# Side-chain changes in a minibinder against a formylmethanofuran dehydrogenase subunit E domain-containing protein

A tryptophan on a glutamate-rich helix is the landmark of this binding site, which also takes in a second helix and a short glycine-histidine-leucine loop. The target is a formylmethanofuran dehydrogenase subunit E domain-containing protein from unclassified Candidatus Bathyarchaeota. All structures are computed, and each effect comes from comparing predicted interfaces, not from measurement.

Target sequence: MQTIISKKLLEDAVRLHGHLGPFLVLGMRMSLRAKKILGEKPQKCEVETISSKPFLCVADGIKAVIGNDAVIVREGNGLSAKFSKADSKEVIVRVKKALVEKYAEGPWEKSEEYAYEVIQSDDEQLFEQSI

Starting 91-residue minibinder: SMAAIRLAELYAFRLKIYPPILKRVKRYIKDEGLDTPEVVKLYKEVVKAHKEAQRWGRKFEKNPKYAEKLIEANREFLRLQYMLYEKIGWN

Co-folded model of the target and the binder:
């Protein structure tokens, strides 16, 4: 599961965003988890996060998976996203708060190491359990 | 170590994505009128650091013993990239 980010998907996301970092990859992983739970690619996503760098990078990661027009960002705490299908089924994916803090506080020189950590992590290491 | 080798593999792959990104950054600097001597110099340093990291990436692809050299070169590229992106307001 943690190797489900293809080289093509990673290349597309980095080209869109302009660098490789943990929040970019978290956006991709959140979208892929939502796809797994919903059984198909989500059509829309509403992200709740702090409207500043580096948290906004998550939106580009989500756009790389589900499409550019499908993502709205709203002001919120932490990092969570609601993904939905055409038939009104939806799922909320929340990143563990400690991980958000670790990556937000880290130096830029660690950004690709943190991205690699996210690539290699399983879902239970990244995300809070669904309610 | 295997962890260092796998990280170096990611870096070697990712560095190949950067040439069109660096072109886009150069165009942005010019179009936004941000091309002061300081910014132009820093941009050239970023390009040079990218080329050096790619050189180590090619060596690493032939021999895994170069993993740590690639990681070190990539960290210097990232340091300079951060300085440039902060200076020009790159999102």
């Amino acid at each position: 599961m943690q190797t489900i980010i293809s080289k093509k998907l990673l290349e597309d996301a980095v080209r869109l965003h302009g660098h490789l970092g943990p929040f970019l990859v978290l956006g991709m992983r959140m979208s892929l988890r939502a796809k797994k739970i919903l059984g198909e690619k989500p059509q829309k996503c509403e992200v709740e996060t702090i409207s500043s760098k580096p948290f906004l990078c998550v939106a580009d990661g989500i756009k790389a998976v589900i499409g550019n027009d499908a993502v709205i960002v709203r002001e919120g705490n932490g990092l969570s996203a609601k993904f939905s299908k055409a038939d009104s089924k939806e799922v909320i994916v929340r990143v563990k708060k400690a991980l958000v803090e670790k990556y937000a506080e880290g130096p830029w020189e660690k950004s690709e190491e943190y991205a690699y950590e996210v690539i290699q992590s399983d879902d239970e290491q990244l995300f809070e359990q669904s309610i | 170590s295997m962890a260092a080798i796998r990280l170096a593999e990611l870096y070697a792959f990712r560095l190949k994505i950067y040439p069109p990104i660096l072109k886009r950054v150069k165009r942005y600097i010019k179009d936004e009128g941000l091309d002061t001597p300081e910014v132009v110099k820093l941009y050239k340093e970023v390009v040079k650091a990218h080329k050096e990291a790619q050189r180590w990436g090619r060596k690493f692809e032939k021999n895994p013993k170069y993993a740590e050299k690639l990681i070190e070169a990539n960290r210097e590229f990232l340091r300079l990239q951060y300085m440039l992106y902060e200076k020009i307001g790159w999102n």

Binder helix 3 lies against the target's Trp108, while binder helix 1 runs past the target's Val14, Leu20 and Tyr116. Both reach the target's Glu112. Each round makes one change to the parent sequence, meaning the best design so far.

## The middle of helix 1

Round 1 puts arginine in place of the binder's Ile21, and in silico affinity declines relative to the parent sequence. Isoleucine rests against the target's Val14, Arg15 and Gly18, whereas the variant cannot be placed reliably. A long, charged side chain probably suits this patch poorly, particularly beside another arginine.

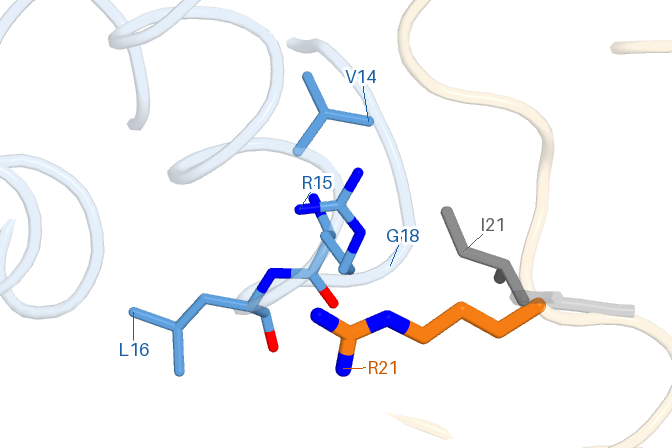
Arginine (orange) in place of binder Ile21 (gray), overlaid on the parent's pose, with target Val14, Arg15, Leu16 and Gly18 in blue. In every panel, a dashed line is a polar contact in that particular model; some don't hold up in repeat predictions, and the text doesn't count them.

Round 2 tests leucine in place of the binder's Ile17: predicted binding deteriorates. Isoleucine contacts the target's Glu11 and Val14, and the variant's position on the target is uncertain. Because the two side chains are isomers, the position of the branch may matter.

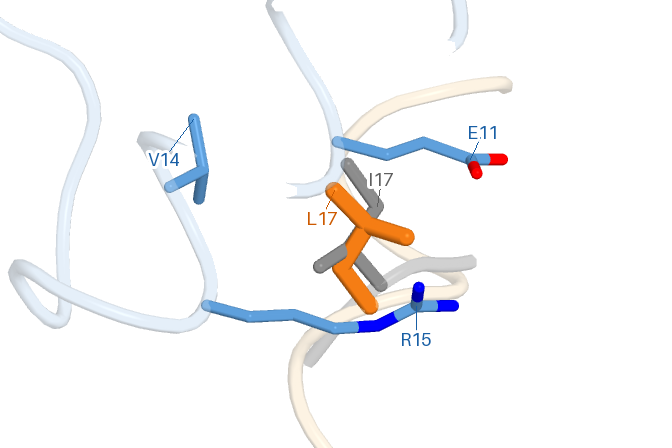
Leucine in place of binder Ile17, near target Glu11, Val14 and Arg15.

## Helix 3 and the target's Trp108

In round 3, glycine in place of the binder's Arg79 seems to leave modelled complex formation unaffected. Arginine only grazes the target's Glu109 and glycine makes no lasting contact, so there is apparently little to lose. Arg79 stays.

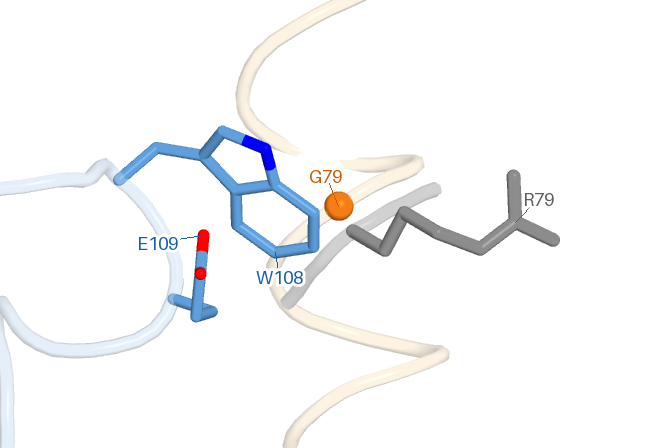
Glycine in place of binder Arg79, near target Trp108 and Glu109.

Lysine in place of the binder's Arg75, in round 4, is expected to leave the design about as able to bind. A salt bridge to the target's Glu113 disappears, and lysine merely brushes target Trp108. Binder Leu78 and Arg79 gain packing against that tryptophan while Gln81 and Tyr85 lose their contacts with it, perhaps an even trade. The change is not kept.

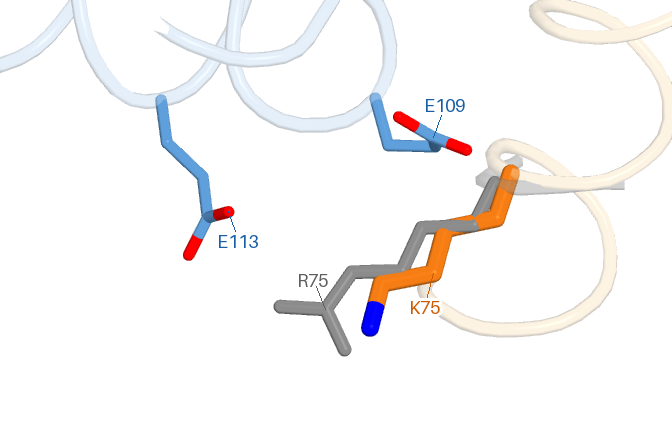
Lysine in place of binder Arg75, near target Glu109 and Glu113.

Applied to the parent sequence in round 5, arginine in place of Gln81 disfavors predicted binding. Glutamine hydrogen-bonds to the target's Trp108, and the variant yields no dependable complex. A longer, charged group may be unable to stand in for the neutral amide.

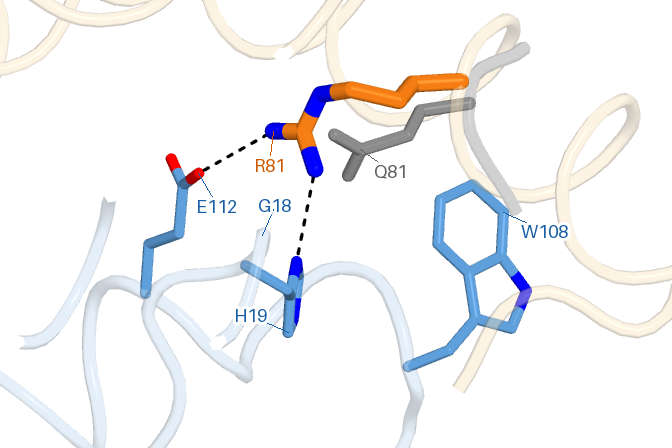
Arginine in place of binder Gln81, near target Gly18, His19, Trp108 and Glu112.

With valine in place of the binder's Gln81, in round 6, computed affinity falls. The variant's placement is unresolved, but valine is short and has no polar side-chain atoms, so losing the hydrogen bond to the target's Trp108 is a plausible cause.

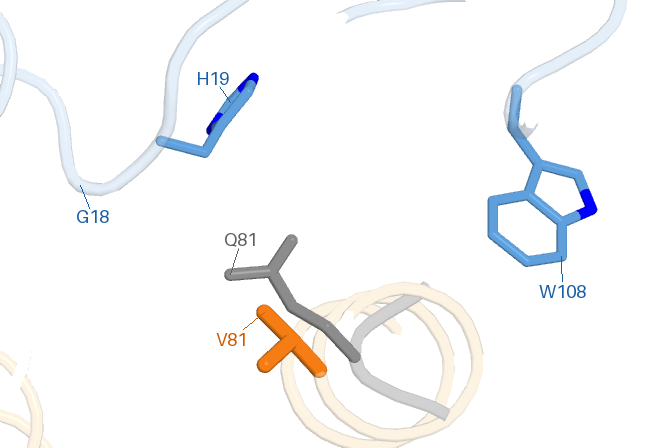
Valine in place of binder Gln81, near target Gly18, His19 and Trp108.

Round 7 introduces arginine in place of the binder's Leu78: modelled binding weakens. Leucine lies against the target's Glu112 and has a backbone hydrogen bond with target Trp108. No trustworthy arrangement emerges with arginine, suggesting that fit matters more here than a charge complementary to the glutamate.

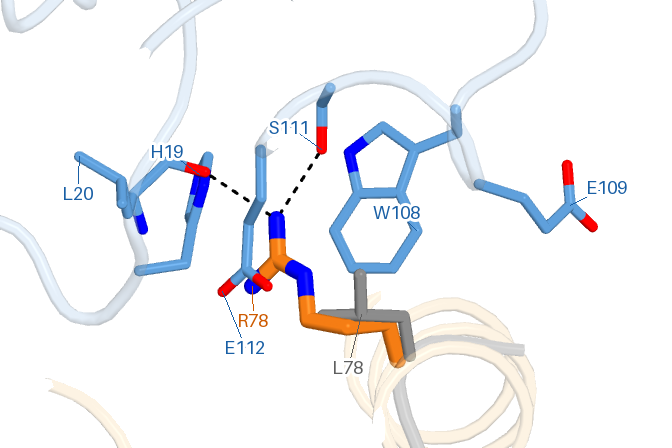
Arginine in place of binder Leu78, near target His19, Leu20, Trp108 and Glu112.

## Around the target's Glu112 and Gly18 loop

In round 8, threonine in place of the binder's Arg14 appears to favor modelled complex formation strongly. Arginine leans on the target's Leu20 and Glu112 and forms a salt bridge with the latter. Threonine hydrogen-bonds to that glutamate instead, and binder Leu78 gains contact with target Glu109. The shorter side chain may let the helices seat better while still giving the carboxylate a partner. This variant becomes the parent sequence.

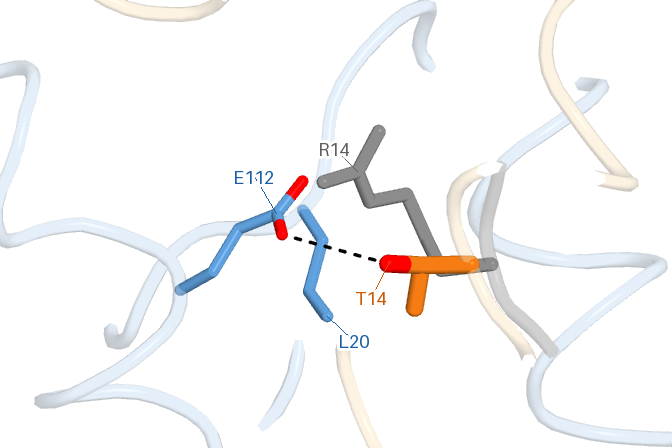
Threonine in place of binder Arg14, near target Leu20 and Glu112.

Isoleucine in place of the binder's Gln81, in round 9, is predicted to leave the design less able to bind. The hydrogen bond to the target's Trp108 goes, and isoleucine finds no stable contact. Binder Tyr85 also slips off that tryptophan. New contacts from binder Arg79 to target Trp108 and from binder Tyr82 to target His19 apparently do not compensate.

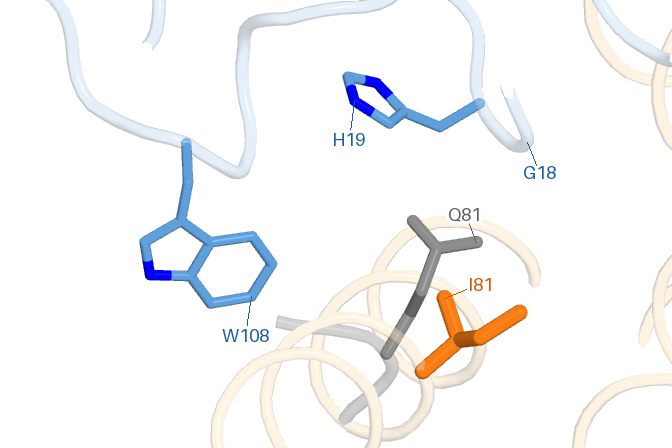
Isoleucine in place of binder Gln81, near target Gly18, His19 and Trp108.

Applied to the parent sequence in round 10, threonine in place of Tyr85 works against predicted binding. Tyrosine both hydrogen-bonds to the backbone of target Gly18 and rests against target Trp108. Threonine, presumably too short, does neither, although binder Asn91 gains a hydrogen bond to target His19.

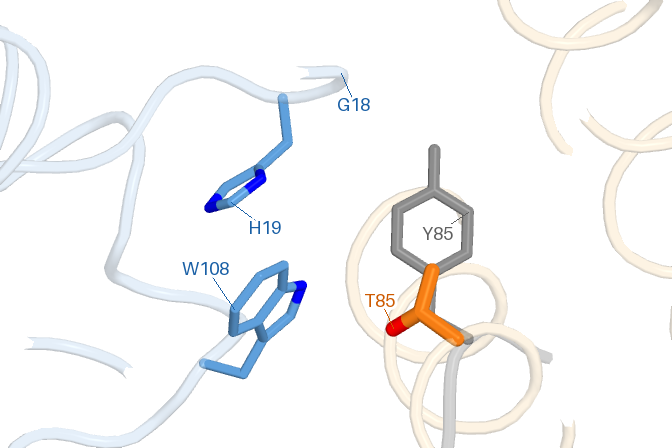
Threonine in place of binder Tyr85, near target Gly18, His19 and Trp108.

## Helix 1 from position 10 to position 17

Round 11 puts lysine in place of the binder's Ile17, and in silico affinity drops sharply. In this parent, isoleucine sits against the target's Glu11, Val14 and Arg15. The variant has no well-defined binding mode, and any attraction to the glutamate seems a poor exchange for compact nonpolar packing.

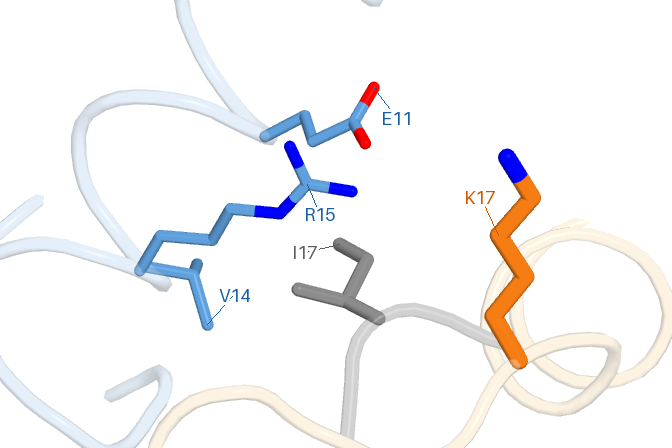
Lysine in place of binder Ile17, overlaid on the parent's pose, near target Glu11, Val14 and Arg15.

Round 12 tests phenylalanine in place of the binder's Leu10: predicted binding improves greatly. Leucine reaches the target's Leu20 and Tyr116; the ring keeps both and adds the target's Met1, Leu10 and Ile119, probably filling a hydrophobic hollow more completely. Binder Lys16 and Ile17 gain backbone hydrogen bonds with target Arg15, and binder Tyr18 bonds to the backbone of target Leu20. Some contacts lapse, including that of binder Arg6 with target Tyr116. Phe10 is carried forward.

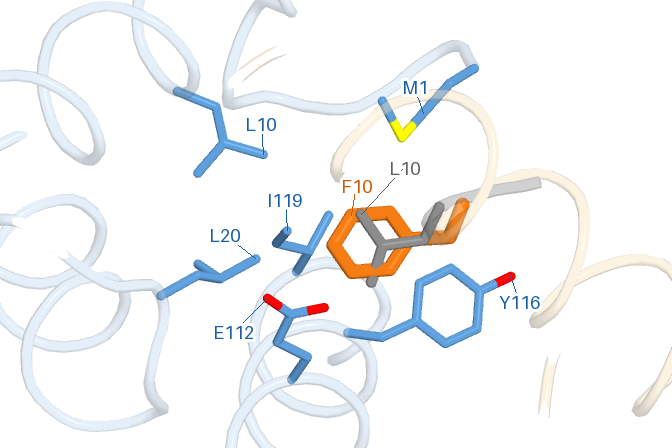
Phenylalanine in place of binder Leu10, near target Met1, Leu10, Leu20, Tyr116 and Ile119.

In round 13, methionine in place of the binder's Ile17 seems to disfavor modelled complex formation strongly. Methionine still touches the target's Glu11 and Val14 but gives up the packing and backbone hydrogen bond with target Arg15, from which binder Lys16 and Pro20 also disengage. A flexible, unbranched chain may brace this segment poorly.

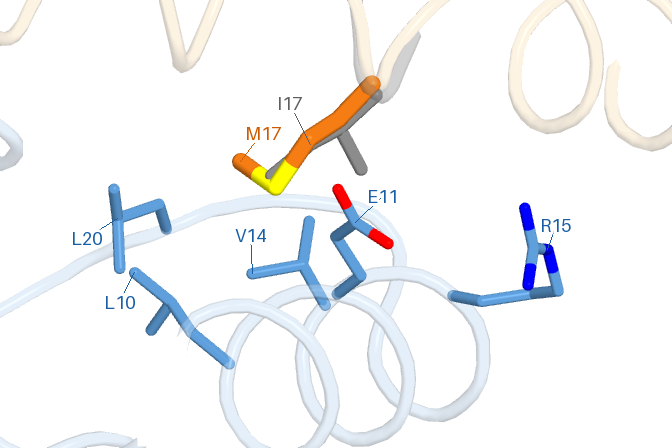
Methionine in place of binder Ile17, near target Glu11, Val14 and Arg15.

Valine in place of the binder's Ile17, in round 14, is expected to leave binding ability much the same. It preserves isoleucine's contacts with the target's Glu11, Val14 and Arg15, backbone hydrogen bond included. Both residues branch at the β-carbon, which may be the shape this surface needs. Ile17 stays.

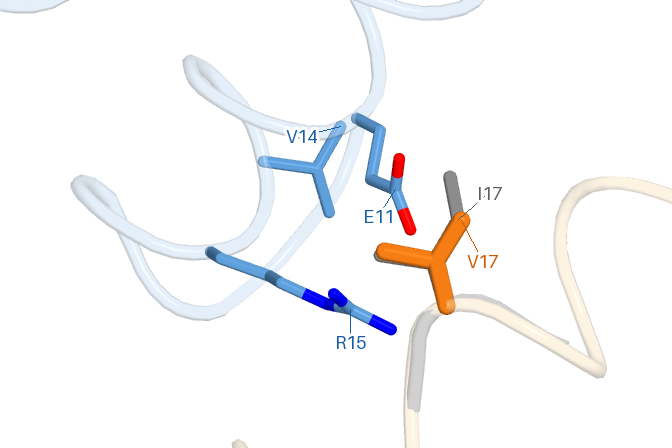
Valine in place of binder Ile17, near target Glu11, Val14 and Arg15.

Applied to the parent sequence in round 15, alanine in place of Ile17 disfavors computed binding. The backbone hydrogen bond with target Arg15 survives, but packing against the target's Glu11, Val14 and Arg15 is gone. A methyl group appears too small to cover the patch.

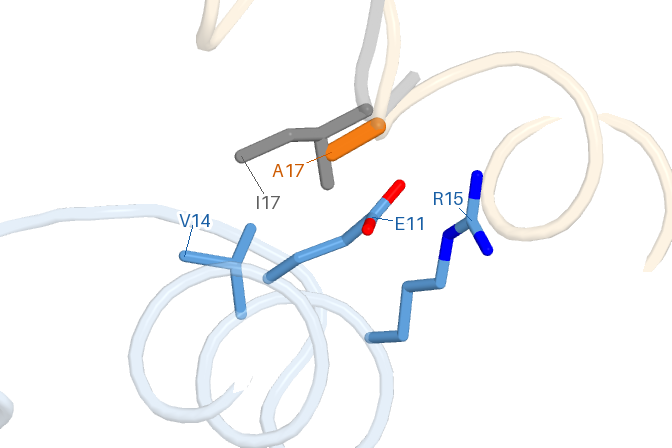
Alanine in place of binder Ile17, near target Glu11, Val14 and Arg15.

With leucine in place of the binder's Tyr11, in round 16, in silico affinity improves. Tyrosine presses against the target's Glu112, which leucine only skims, so the local contacts do not explain the gain. A small repositioning may contribute, since binder Arg24 adds a hydrogen bond to the backbone of target Leu16 and binder Arg75 meets target Glu109, albeit near the like-charged target Lys110. Leu11 joins the parent sequence.

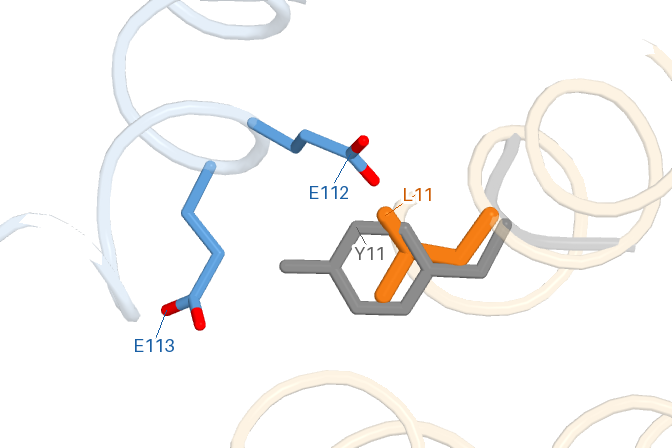
Leucine in place of binder Tyr11, near target Glu112 and Glu113.

Round 17 tests lysine in place of Ile17 in the updated parent sequence: predicted binding deteriorates severely. Isoleucine holds against the target's Glu11, Val14 and Arg15, while the variant cannot be positioned with confidence. The changes adopted elsewhere do not seem to make a long, charged chain tolerable here.

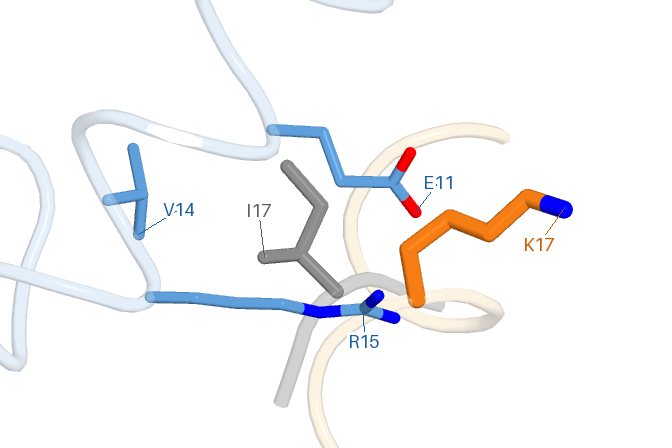
Lysine in place of binder Ile17, overlaid on the parent's pose, near target Glu11, Val14 and Arg15.

In round 18, tyrosine in place of the binder's Phe13 appears to have little effect on modelled complex formation. The ring keeps contact with the target's Lys7 and exchanges target Met1 for target Glu11, to which it also hydrogen-bonds. That bond may do little more than replace bonds to water. Phe13 stays.

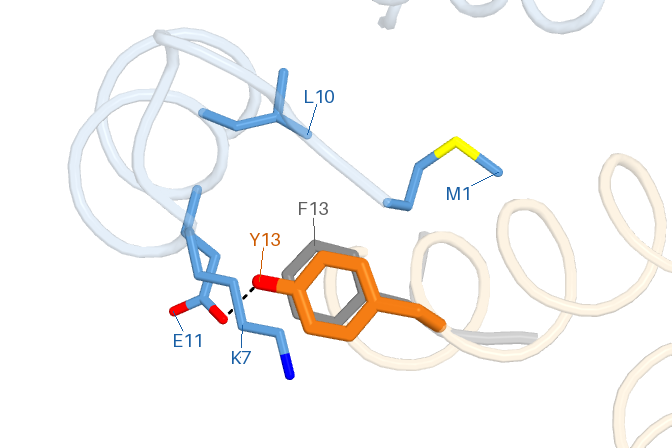
Tyrosine in place of binder Phe13, near target Met1, Lys7, Leu10 and Glu11.

Tryptophan in place of the binder's Phe13, in round 19, is predicted to leave the design about as able to bind. The indole retains the target's Lys7, leaves its Met1 and reaches its Leu10 and Glu11. Binder Trp90 and Asn91 lose packing against target Gly18 and Lys53, respectively, perhaps offsetting the broader contact. The change is not kept.

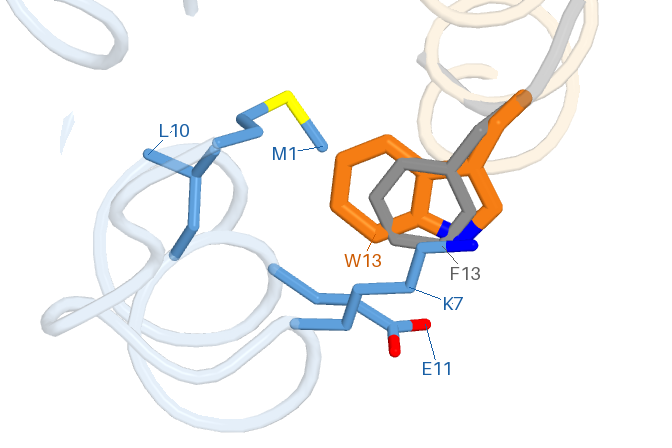
Tryptophan in place of binder Phe13, near target Met1, Lys7, Leu10 and Glu11.

## The interface as a whole

The highest-ranked design is the round 16 variant, with phenylalanine in place of Leu10, leucine in place of Tyr11 and threonine in place of Arg14. Its interface is modelled with confidence, and its predicted binding is far better than that of the starting design.

Final sequence: SMAAIRLAEFLAFTLKIYPPILKRVKRYIKDEGLDTPEVVKLYKEVVKAHKEAQRWGRKFEKNPKYAEKLIEANREFLRLQYMLYEKIGWN

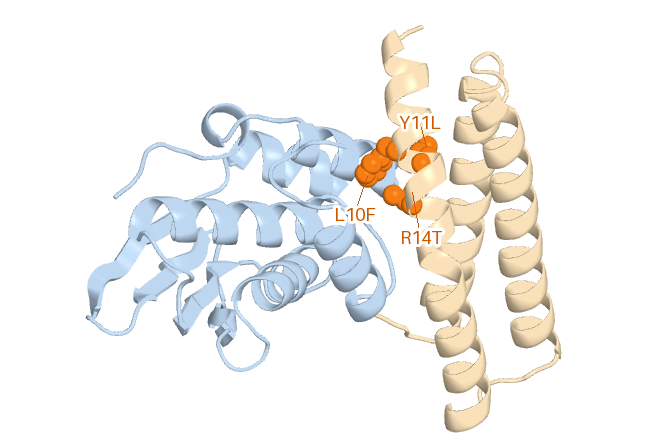
The final complex, with the target pale blue, the binder pale orange and the side chains that differ from the start as orange spheres.

On binder helix 1, the predictions favor phenylalanine at position 10, against the hydrophobic surface around the target's Leu20 and Tyr116, and a short hydrogen-bonding residue, threonine, at position 14, facing target Glu112. Leucine is preferred to tyrosine at binder position 11, for unclear reasons. Against the target's Val14 and Arg15, binder position 17 does best with a β-branched hydrophobe, isoleucine or valine, and position 21 with isoleucine over arginine.

On binder helix 3, the predictions favor keeping the nonpolar Leu78, the amide of Gln81 and the long phenolic side chain of Tyr85 around the target's Trp108. There is more latitude at binder position 13, which accepts each aromatic tried, and at positions 75 and 79, which tolerate lysine and glycine, respectively. The binder changes they weigh against are long, positively charged side chains at positions 17, 21, 78 and 81, leucine, methionine or alanine at 17, aliphatic residues at 81 and a shortened side chain at 85.